User: A tryptophan on one of the target's helices meets the tail of an 86-residue minibinder. The target is a MarR family transcriptional regulator from Bacillota.

The target sequence is: MAEKQLEVLLRQFKELTRVYRDAVSHSGVSENVFWIWYSLILFDDEYSQQDLSNTWSLAKQTVNNIITQMVHNHYVILELVPDSRNRKIIRLTDRGRQYGASIVKPIFEAEKRVLQRIDPGELVACTTALTKFTSILKEEIDEG

The starting binder is: MSFFQYFLQISRWFRRLEDSGSNDPAALDALEAEVNEEADRLEQENTPEGRKDAEFLRLAFQSGRAHFESGGSAEDFLAPLRLIRA

Predicted structure:
């Protein structure tokens, strides 16, 4: 019984991924570029390249290539944060903010409409269970 | 605000605590107070949208707090978001 519920969960995640992938394919940019724009538009002035790599499980080289292209196109600048961590924060230009917003806005708005139609408790319980499953599985694999 | 936006915000709050090295219950309580102030602000609009957003925020934070208190990392809290781009 528990194995059947896990199979259902994994199947639903594949379907969710497919729905997002299809929607993102209409954005005019690649999936990796889209999710980086998603983050930068949502939380301007708060991300380093390392943060983007961690958030989206992207190789550091992949993030660097994308951010370098955005710098070249005058969409972002890199600002050194004066602290002991030597972080560079990615800051949107006005040109970048306008362009990036046009890319992510249709999906942002669709997500808002979905959230008005879903019970918050059900959705959070789903993500809580997945986060817990992931943490325990990592622990069991490391100990096994 | 979308659900993923709340999820990312909560992860960033917990990453702040990890970077500072704080596991102090007082730091978690202070962060919870910030979250509750934002949820209260959303409820003050007295609209269905604001109430639902506030409920999302409170529930997602409670999930994140439980995860962090059990020894989980902010990075692991983002696991569901990573699946959507696979």
């Amino acid at each position: 019984m528990a194995e059947k519920q896990l199979e259902v969960l994994l199947r639903q995640f594949k379907e969710l991924t497919r729905v997002y992938r299809d929607a993102v394919s209409h954005s005019g940019v690649s999936e990796n570029v889209f999710w980086i724009w998603y983050s930068l538009i949502l939380f301007d002035d708060e991300y380093s390249q390392q943060d983007l790599s961690n958030t989206w499980s992207l190789a550091k080289q992949t993030v660097n290539n994308i951010i370098t292209q955005m710098v070249h196109n005058h969409y972002v600048i890199l600002e050194l944060v004066p602290d002991s961590r030597n972080r560079k924060i990615i800051r949107l230009t006005d040109r970048g903010r306008q362009y990036g917003a046009s890319i992510v806005k249709p999906i942002f708005e669709a997500e808002k409409r979905v959230l008005q139609r879903i019970d918050p408790g059900e959705l959070v319980a789903c993500t809580t269970a997945l986060t817990k499953f992931t943490s325990i599985l990592k622990e069991e694999i490391d100990e096994g | 605000m979308s659900f993923f936006q709340y999820f990312l915000q909560i992860s960033r709050w917990f990453r702040r605590l990890e970077d500072s090295g704080s596991n102090d219950p007082a730091a978690l309580d202070a962060l919870e107070a910030e979250v509750n102030e934002e949820a209260d602000r959303l409820e003050q609009e007295n609209t269905p949208e604001g109430r639902k957003d506030a409920e999302f925020l409170r529930l997602a934070f409670q999930s994140g707090r439980a995860h962090f208190e059990s020894g989980g990392s902010a990075e692991d809290f983002l696991a569901p978001l990573r699946l959507i781009r696979a």

How do they fit together?

Advisor: That tryptophan, target Trp35, touches binder Ile84 and Arg85, just where helix 4 ends. Binder helix 1 rests against target Tyr38, Phe43 and Leu115, while helix 3 runs along target Pro120 to Thr131. The structures, like every effect on binding described here, come from calculation and not from experiment.

User: Taking this as the parent sequence, what does R15E+L83F do?

Advisor: Predicted affinity is about the same, so the parent sequence stays. In helix 1, Glu15 puts a negative charge near target Asp51, though binder Arg12 gains a salt bridge to that aspartate. In helix 4, Phe83 touches target Phe13 and Leu130 as leucine does, suggesting room for a ring but no clear benefit.

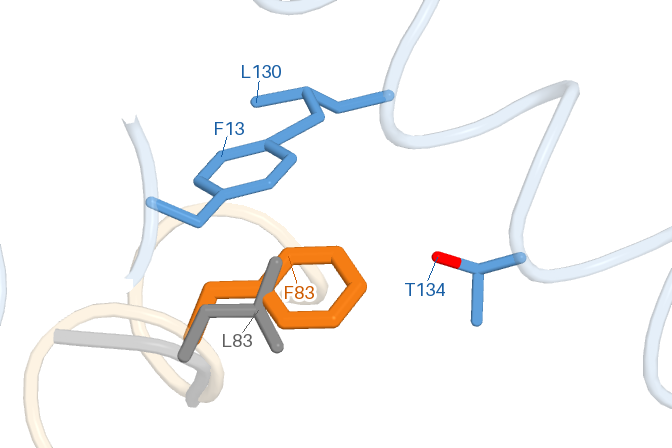
L83F beside target Phe13, Leu130 and Thr134, with the old side chain gray, the new one orange and target residues blue. Only one of the repeated predictions is pictured each time, with dashes for its possible hydrogen bonds; the description keeps to bonds found in a majority of the models.

User: What about E55S+L59I, in helix 3?

Advisor: Computed binding hardly moves, and neither swap is kept. Ser55 removes a negative charge near target Asp119 and still touches target Pro120. Ile59 covers target Pro120 and Val124, just as leucine does.

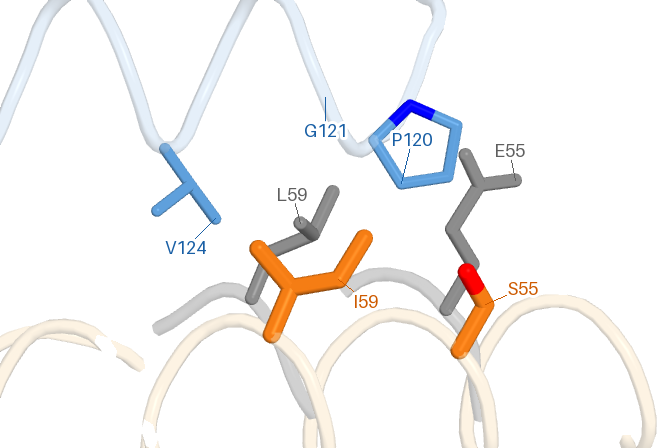
E55S and L59I with target Pro120, Gly121 and Val124.

User: And Q9E, in helix 1?

Advisor: The model sees no real difference, so Gln9 stays. It lies against target Phe43, whereas glutamate only grazes the ring. That contact probably contributes little.

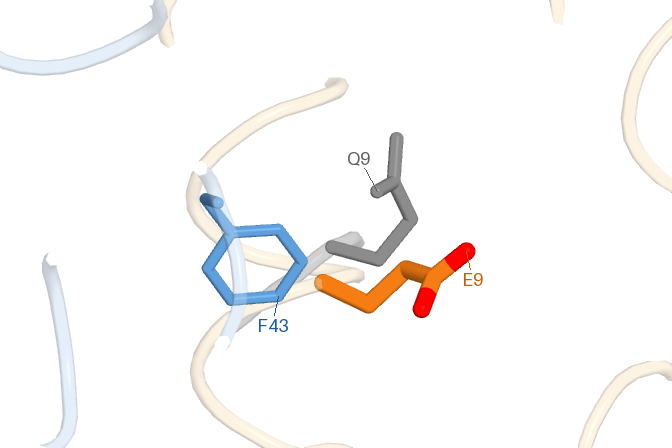
Q9E next to target Phe43.

User: How does F77L+L83I fare, in helix 4?

Advisor: It is predicted to stabilize the complex and becomes the parent sequence. Position 77 only brushes target Thr131 with either residue. Ile83 keeps the nonpolar contacts with target Phe13 and Leu130 and the backbone hydrogen bond to target Thr17. Nearby, binder Arg82 adds a hydrogen bond to the backbone of target Thr55. The helix may sit better, but neither swap can be credited alone.

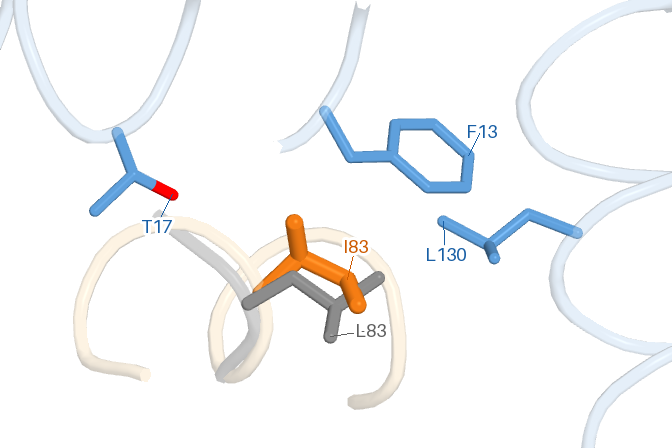
L83I among target Phe13, Thr17 and Leu130.

User: What happens with Y6F+E55K?

Advisor: Predicted affinity stays level, and the parent sequence is unchanged. Phe6, in helix 1, leans on target Leu115, which the tyrosine scarcely reaches. Lys55 touches target Pro120 like the glutamate, and forms no salt bridge despite the reversed charge.

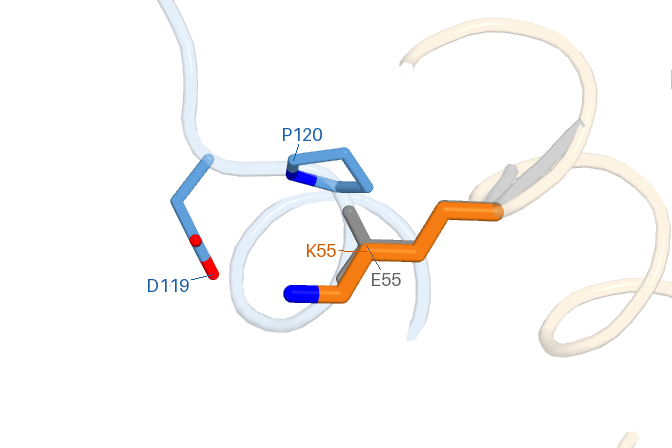
E55K near target Asp119 and Pro120.

User: And F3Y, at the start of helix 1?

Advisor: The design is about as likely to bind, by the model, and Phe3 stays. Phenylalanine touches target Glu111, Leu115 and Leu123; tyrosine keeps Leu123 and trades the others for target Thr127. The extra hydroxyl seems to be accommodated by a shift.

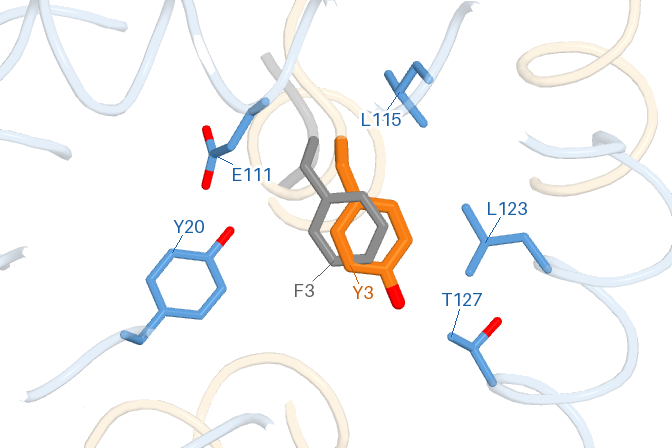
F3Y with target Tyr20, Glu111, Leu115, Leu123 and Thr127.

User: What does F56A+R82P do?

Advisor: It is predicted to destabilize the complex severely and is dropped. In the parent sequence, binder Phe56 covers target Pro120 and Leu123, while Arg82 hydrogen-bonds to target Ser57 and the backbone of target Asn54 and Thr55. The variant cannot be placed reliably, so its contacts are unknown. Alanine removes nonpolar bulk, and proline lacks arginine's hydrogen-bond donors and may distort helix 4; either could be responsible.

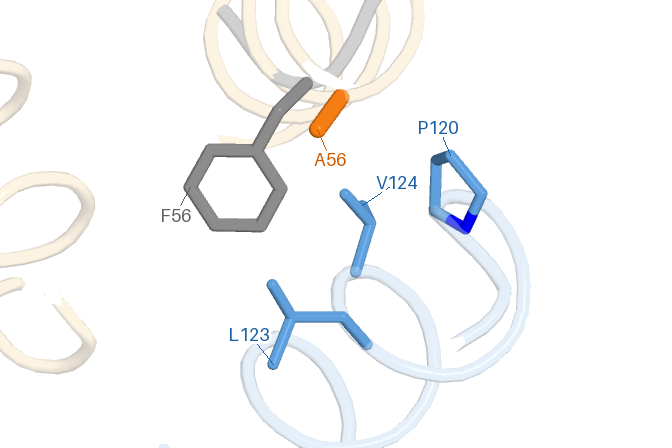
F56A with target Pro120, Leu123 and Val124.

User: What about R12E+L59N?

Advisor: Computed binding goes down, so both are discarded. Binder Arg12 lies on target Phe43 and forms a salt bridge with target Glu46; glutamate holds no lasting contact, plausibly because like charges repel. Asn59 keeps target Val124 but loses Pro120, and its polar amide may suit that nonpolar patch poorly.

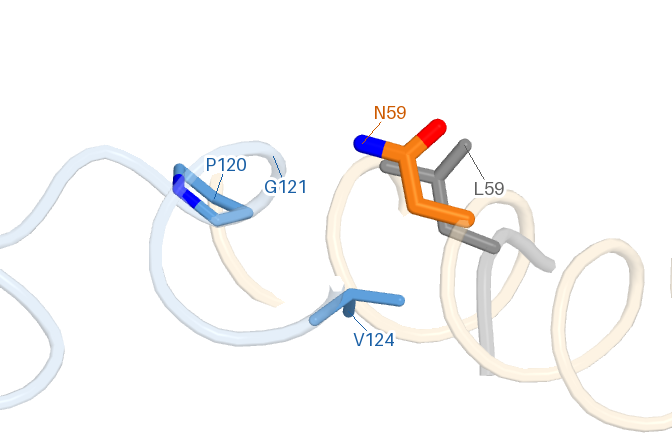
L59N beside target Pro120, Gly121 and Val124.

User: And E55R?

Advisor: Predicted affinity is essentially unchanged, and Glu55 stays. Arginine keeps the contact with target Pro120 and adds a salt bridge to target Asp119. Serine and lysine also appear here in designs with level outcomes, so charge seems to matter little, perhaps because water screens it.

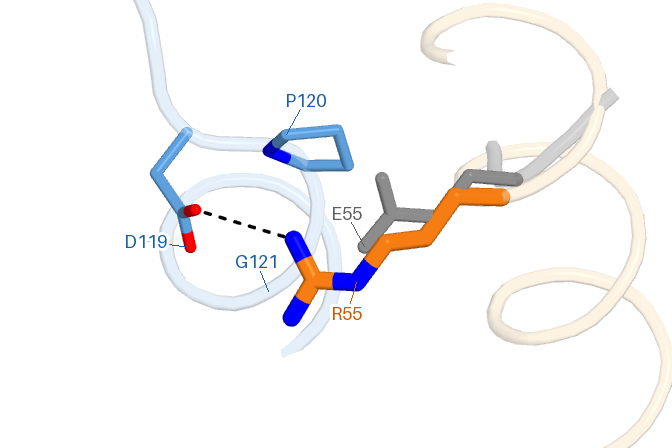
E55R with target Asp119, Pro120 and Gly121.

User: How does S2T+I84V do?

Advisor: This design is more likely to bind, by the model, and is the new parent sequence. In the opening loop, Thr2 keeps serine's hydrogen bond to target Tyr38 and its contact with Phe108, and also reaches target Glu111 and Lys112. Val84 touches target Leu16, Tyr20 and Trp35, as isoleucine does. Threonine's extra methyl may fill space usefully, though the swaps are not separated.

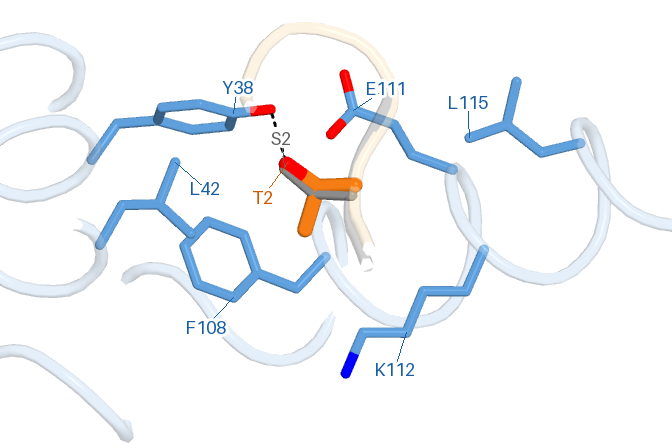
S2T among target Tyr38, Leu42, Phe108, Glu111, Lys112 and Leu115.

User: What comes of F4L+F56I?

Advisor: Computed binding goes up, and both swaps are carried forward. Binder Leu4 keeps target Trp35 and Tyr38, loses Tyr20, and moves its backbone hydrogen bond from Tyr38 to target Glu111. Binder Ile56 keeps target Pro120 and Leu123 but loses Val124. Elsewhere, binder Phe3 regains target Leu115, and binder Lys52 hydrogen-bonds to that leucine's backbone. Smaller nonpolar side chains may let the helices settle more snugly.

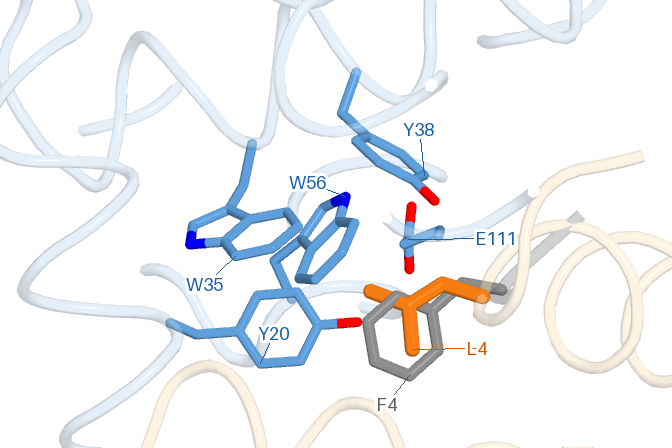
F4L with target Tyr20, Trp35, Tyr38, Trp56 and Glu111.

User: And R12W+R85Y?

Advisor: Predicted affinity is lower, so both arginines stay. Binder Trp12 hydrogen-bonds to target Glu46 and touches Tyr47 and Asp51, but gives up the salt bridge and target Phe43. In the tail, Tyr85 keeps the hydrogen bond to target Asn32 and the contacts with Trp35, Trp56 and Leu58, yet loses arginine's bonds to the backbone of target Trp56 and Ser57. The rings apparently cannot make up for those polar interactions.

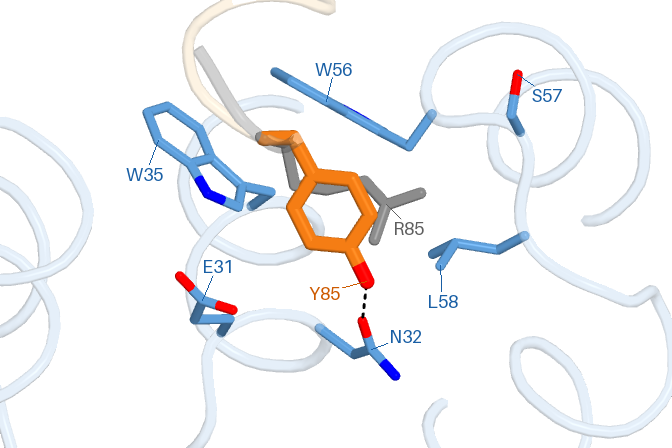
R85Y with target Glu31, Asn32, Trp35, Trp56, Ser57 and Leu58.

User: What about F3K+R15L?

Advisor: Computed binding drops sharply, and the pair is rejected. Of the target residues that binder Phe3 touches, lysine keeps Leu123 and loses Glu111 and Leu115. Binder position 15 has no stable contact before or after. The likelier cause is a charge replacing a ring among the target's leucines.

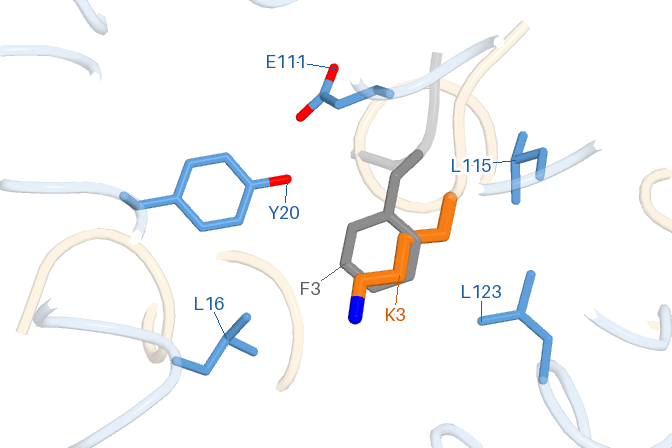
F3K with target Leu16, Tyr20, Glu111, Leu115 and Leu123.

User: How does K52Q+S63T fare, in helix 3?

Advisor: The design is much less likely to bind, by the model, so the parent sequence stands. Binder Lys52 hydrogen-bonds to the backbone of target Leu115, Gln116 and Ile118, where a helix ends and its carbonyls can welcome a positive charge. Glutamine keeps only the bond to Leu115. Thr63 retains serine's hydrogen bond to target Thr128, making the loss of lysine the more plausible explanation.

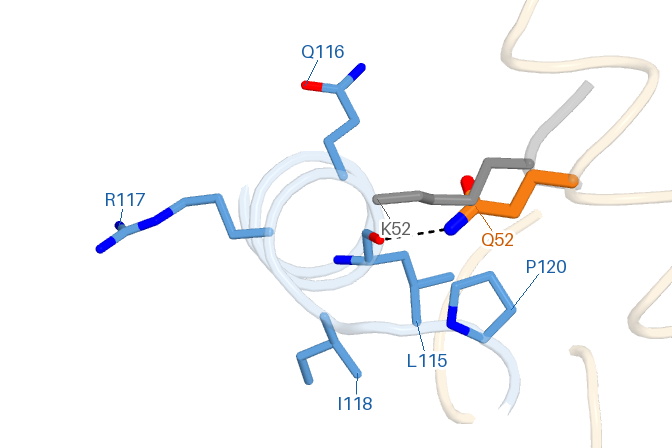
K52Q beside target Leu115, Gln116, Arg117, Ile118 and Pro120.

User: What does F3Y+A86H do?

Advisor: Predicted affinity is far lower, and neither swap is kept. Tyr3 again trades target Glu111 and Leu115 for Thr127. At the binder's tip, His86 hydrogen-bonds to target Arg21, which alanine hardly reaches. These contacts do not explain so large a fall. F3Y alone is neutral in an earlier parent sequence, which casts suspicion on histidine, but the surrounding residues now differ.

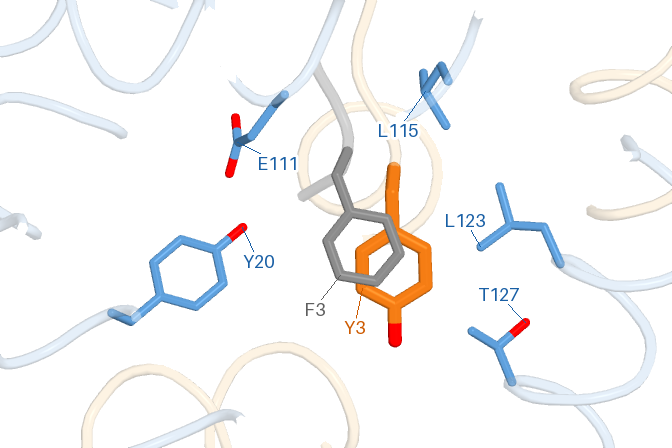
F3Y with target Tyr20, Glu111, Leu115, Leu123 and Thr127.

User: And R12E+E75R?

Advisor: The pair is predicted to destabilize the complex greatly and is set aside. Binder Glu12 loses the salt bridge to target Glu46 and the contacts with Phe43 and Tyr47. In helix 4, position 75 goes from grazing target Asn54 to grazing Ser57, and binder Arg82 loses its bond to the Asn54 backbone. Every design replacing Arg12 has lower predicted affinity, though each carries a second swap.

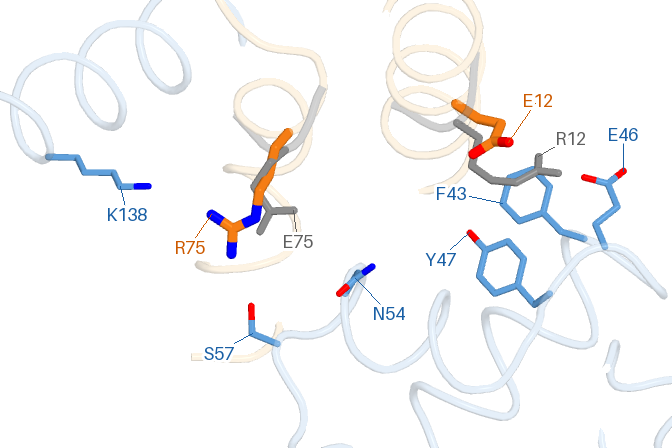
R12E and E75R with target Phe43, Glu46, Tyr47, Asn54, Ser57 and Lys138.

User: What happens with F7I, in helix 1?

Advisor: Computed binding goes up, and this becomes the parent sequence. Phenylalanine rests on target Thr127, while isoleucine barely reaches it. Binder Phe3 now touches Thr127 and binder Tyr6 meets target Leu123, although binder Lys52 loses its bond to target Leu115. The gain belongs to this one swap, perhaps because removing the ring makes room for its neighbors.

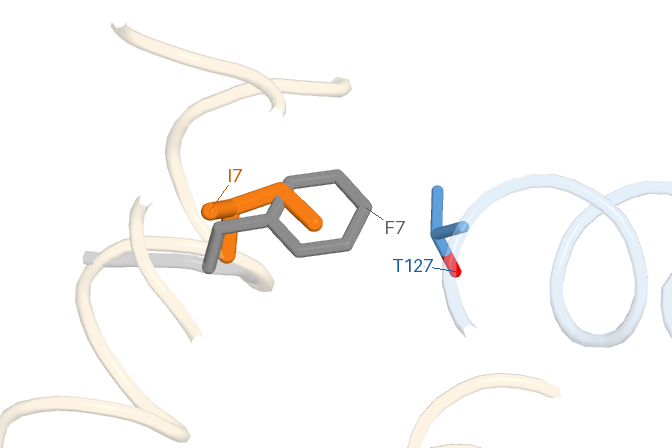
F7I next to target Thr127.

User: Which design is best overall?

Advisor: The one carrying S2T+F4L+F7I+F56I+F77L+L83I+I84V. Its predicted affinity is far higher than the starting binder's, and its interface is modelled with confidence.

Its sequence is: MTFLQYILQISRWFRRLEDSGSNDPAALDALEAEVNEEADRLEQENTPEGRKDAEILRLAFQSGRAHFESGGSAEDLLAPLRIVRA

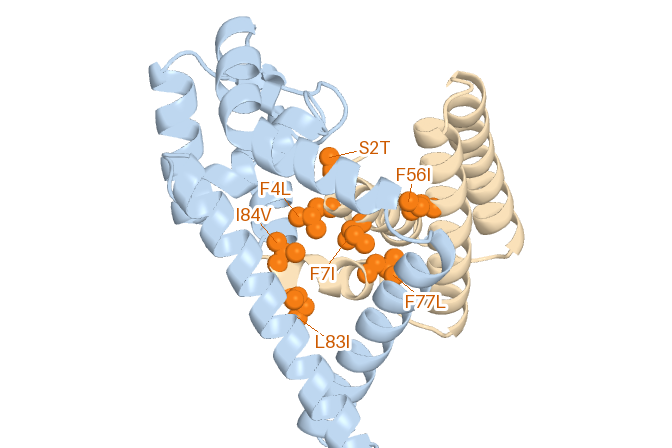
The final complex, with the target pale blue, the binder pale orange and side chains that differ from the start as orange spheres.

User: So what does this target want from a binder?

Advisor: The predictions favor moderately sized nonpolar side chains: binder Leu4 against target Trp35 and Tyr38, Ile56 and Leu59 over target Pro120, Ile83 against target Phe13 and Leu130, and Val84 against target Tyr20 and Trp35. They favor isoleucine over phenylalanine at binder position 7, but keep a ring at position 3, by target Leu115 and Leu123, with Thr2 hydrogen-bonded to target Tyr38.

They also favor keeping the binder's positive anchors: Arg12 at target Glu46, Lys52 at the backbone of target Gln116 and Ile118, and Arg82 and Arg85 along the backbone of target Asn54 to Trp56. Binder position 55 appears tolerant.

The predictions argue against replacing those anchors, or putting lysine at binder position 3, alanine at 56, asparagine at 59 or histidine at 86. All of those warnings rest on paired swaps, so each is an inference.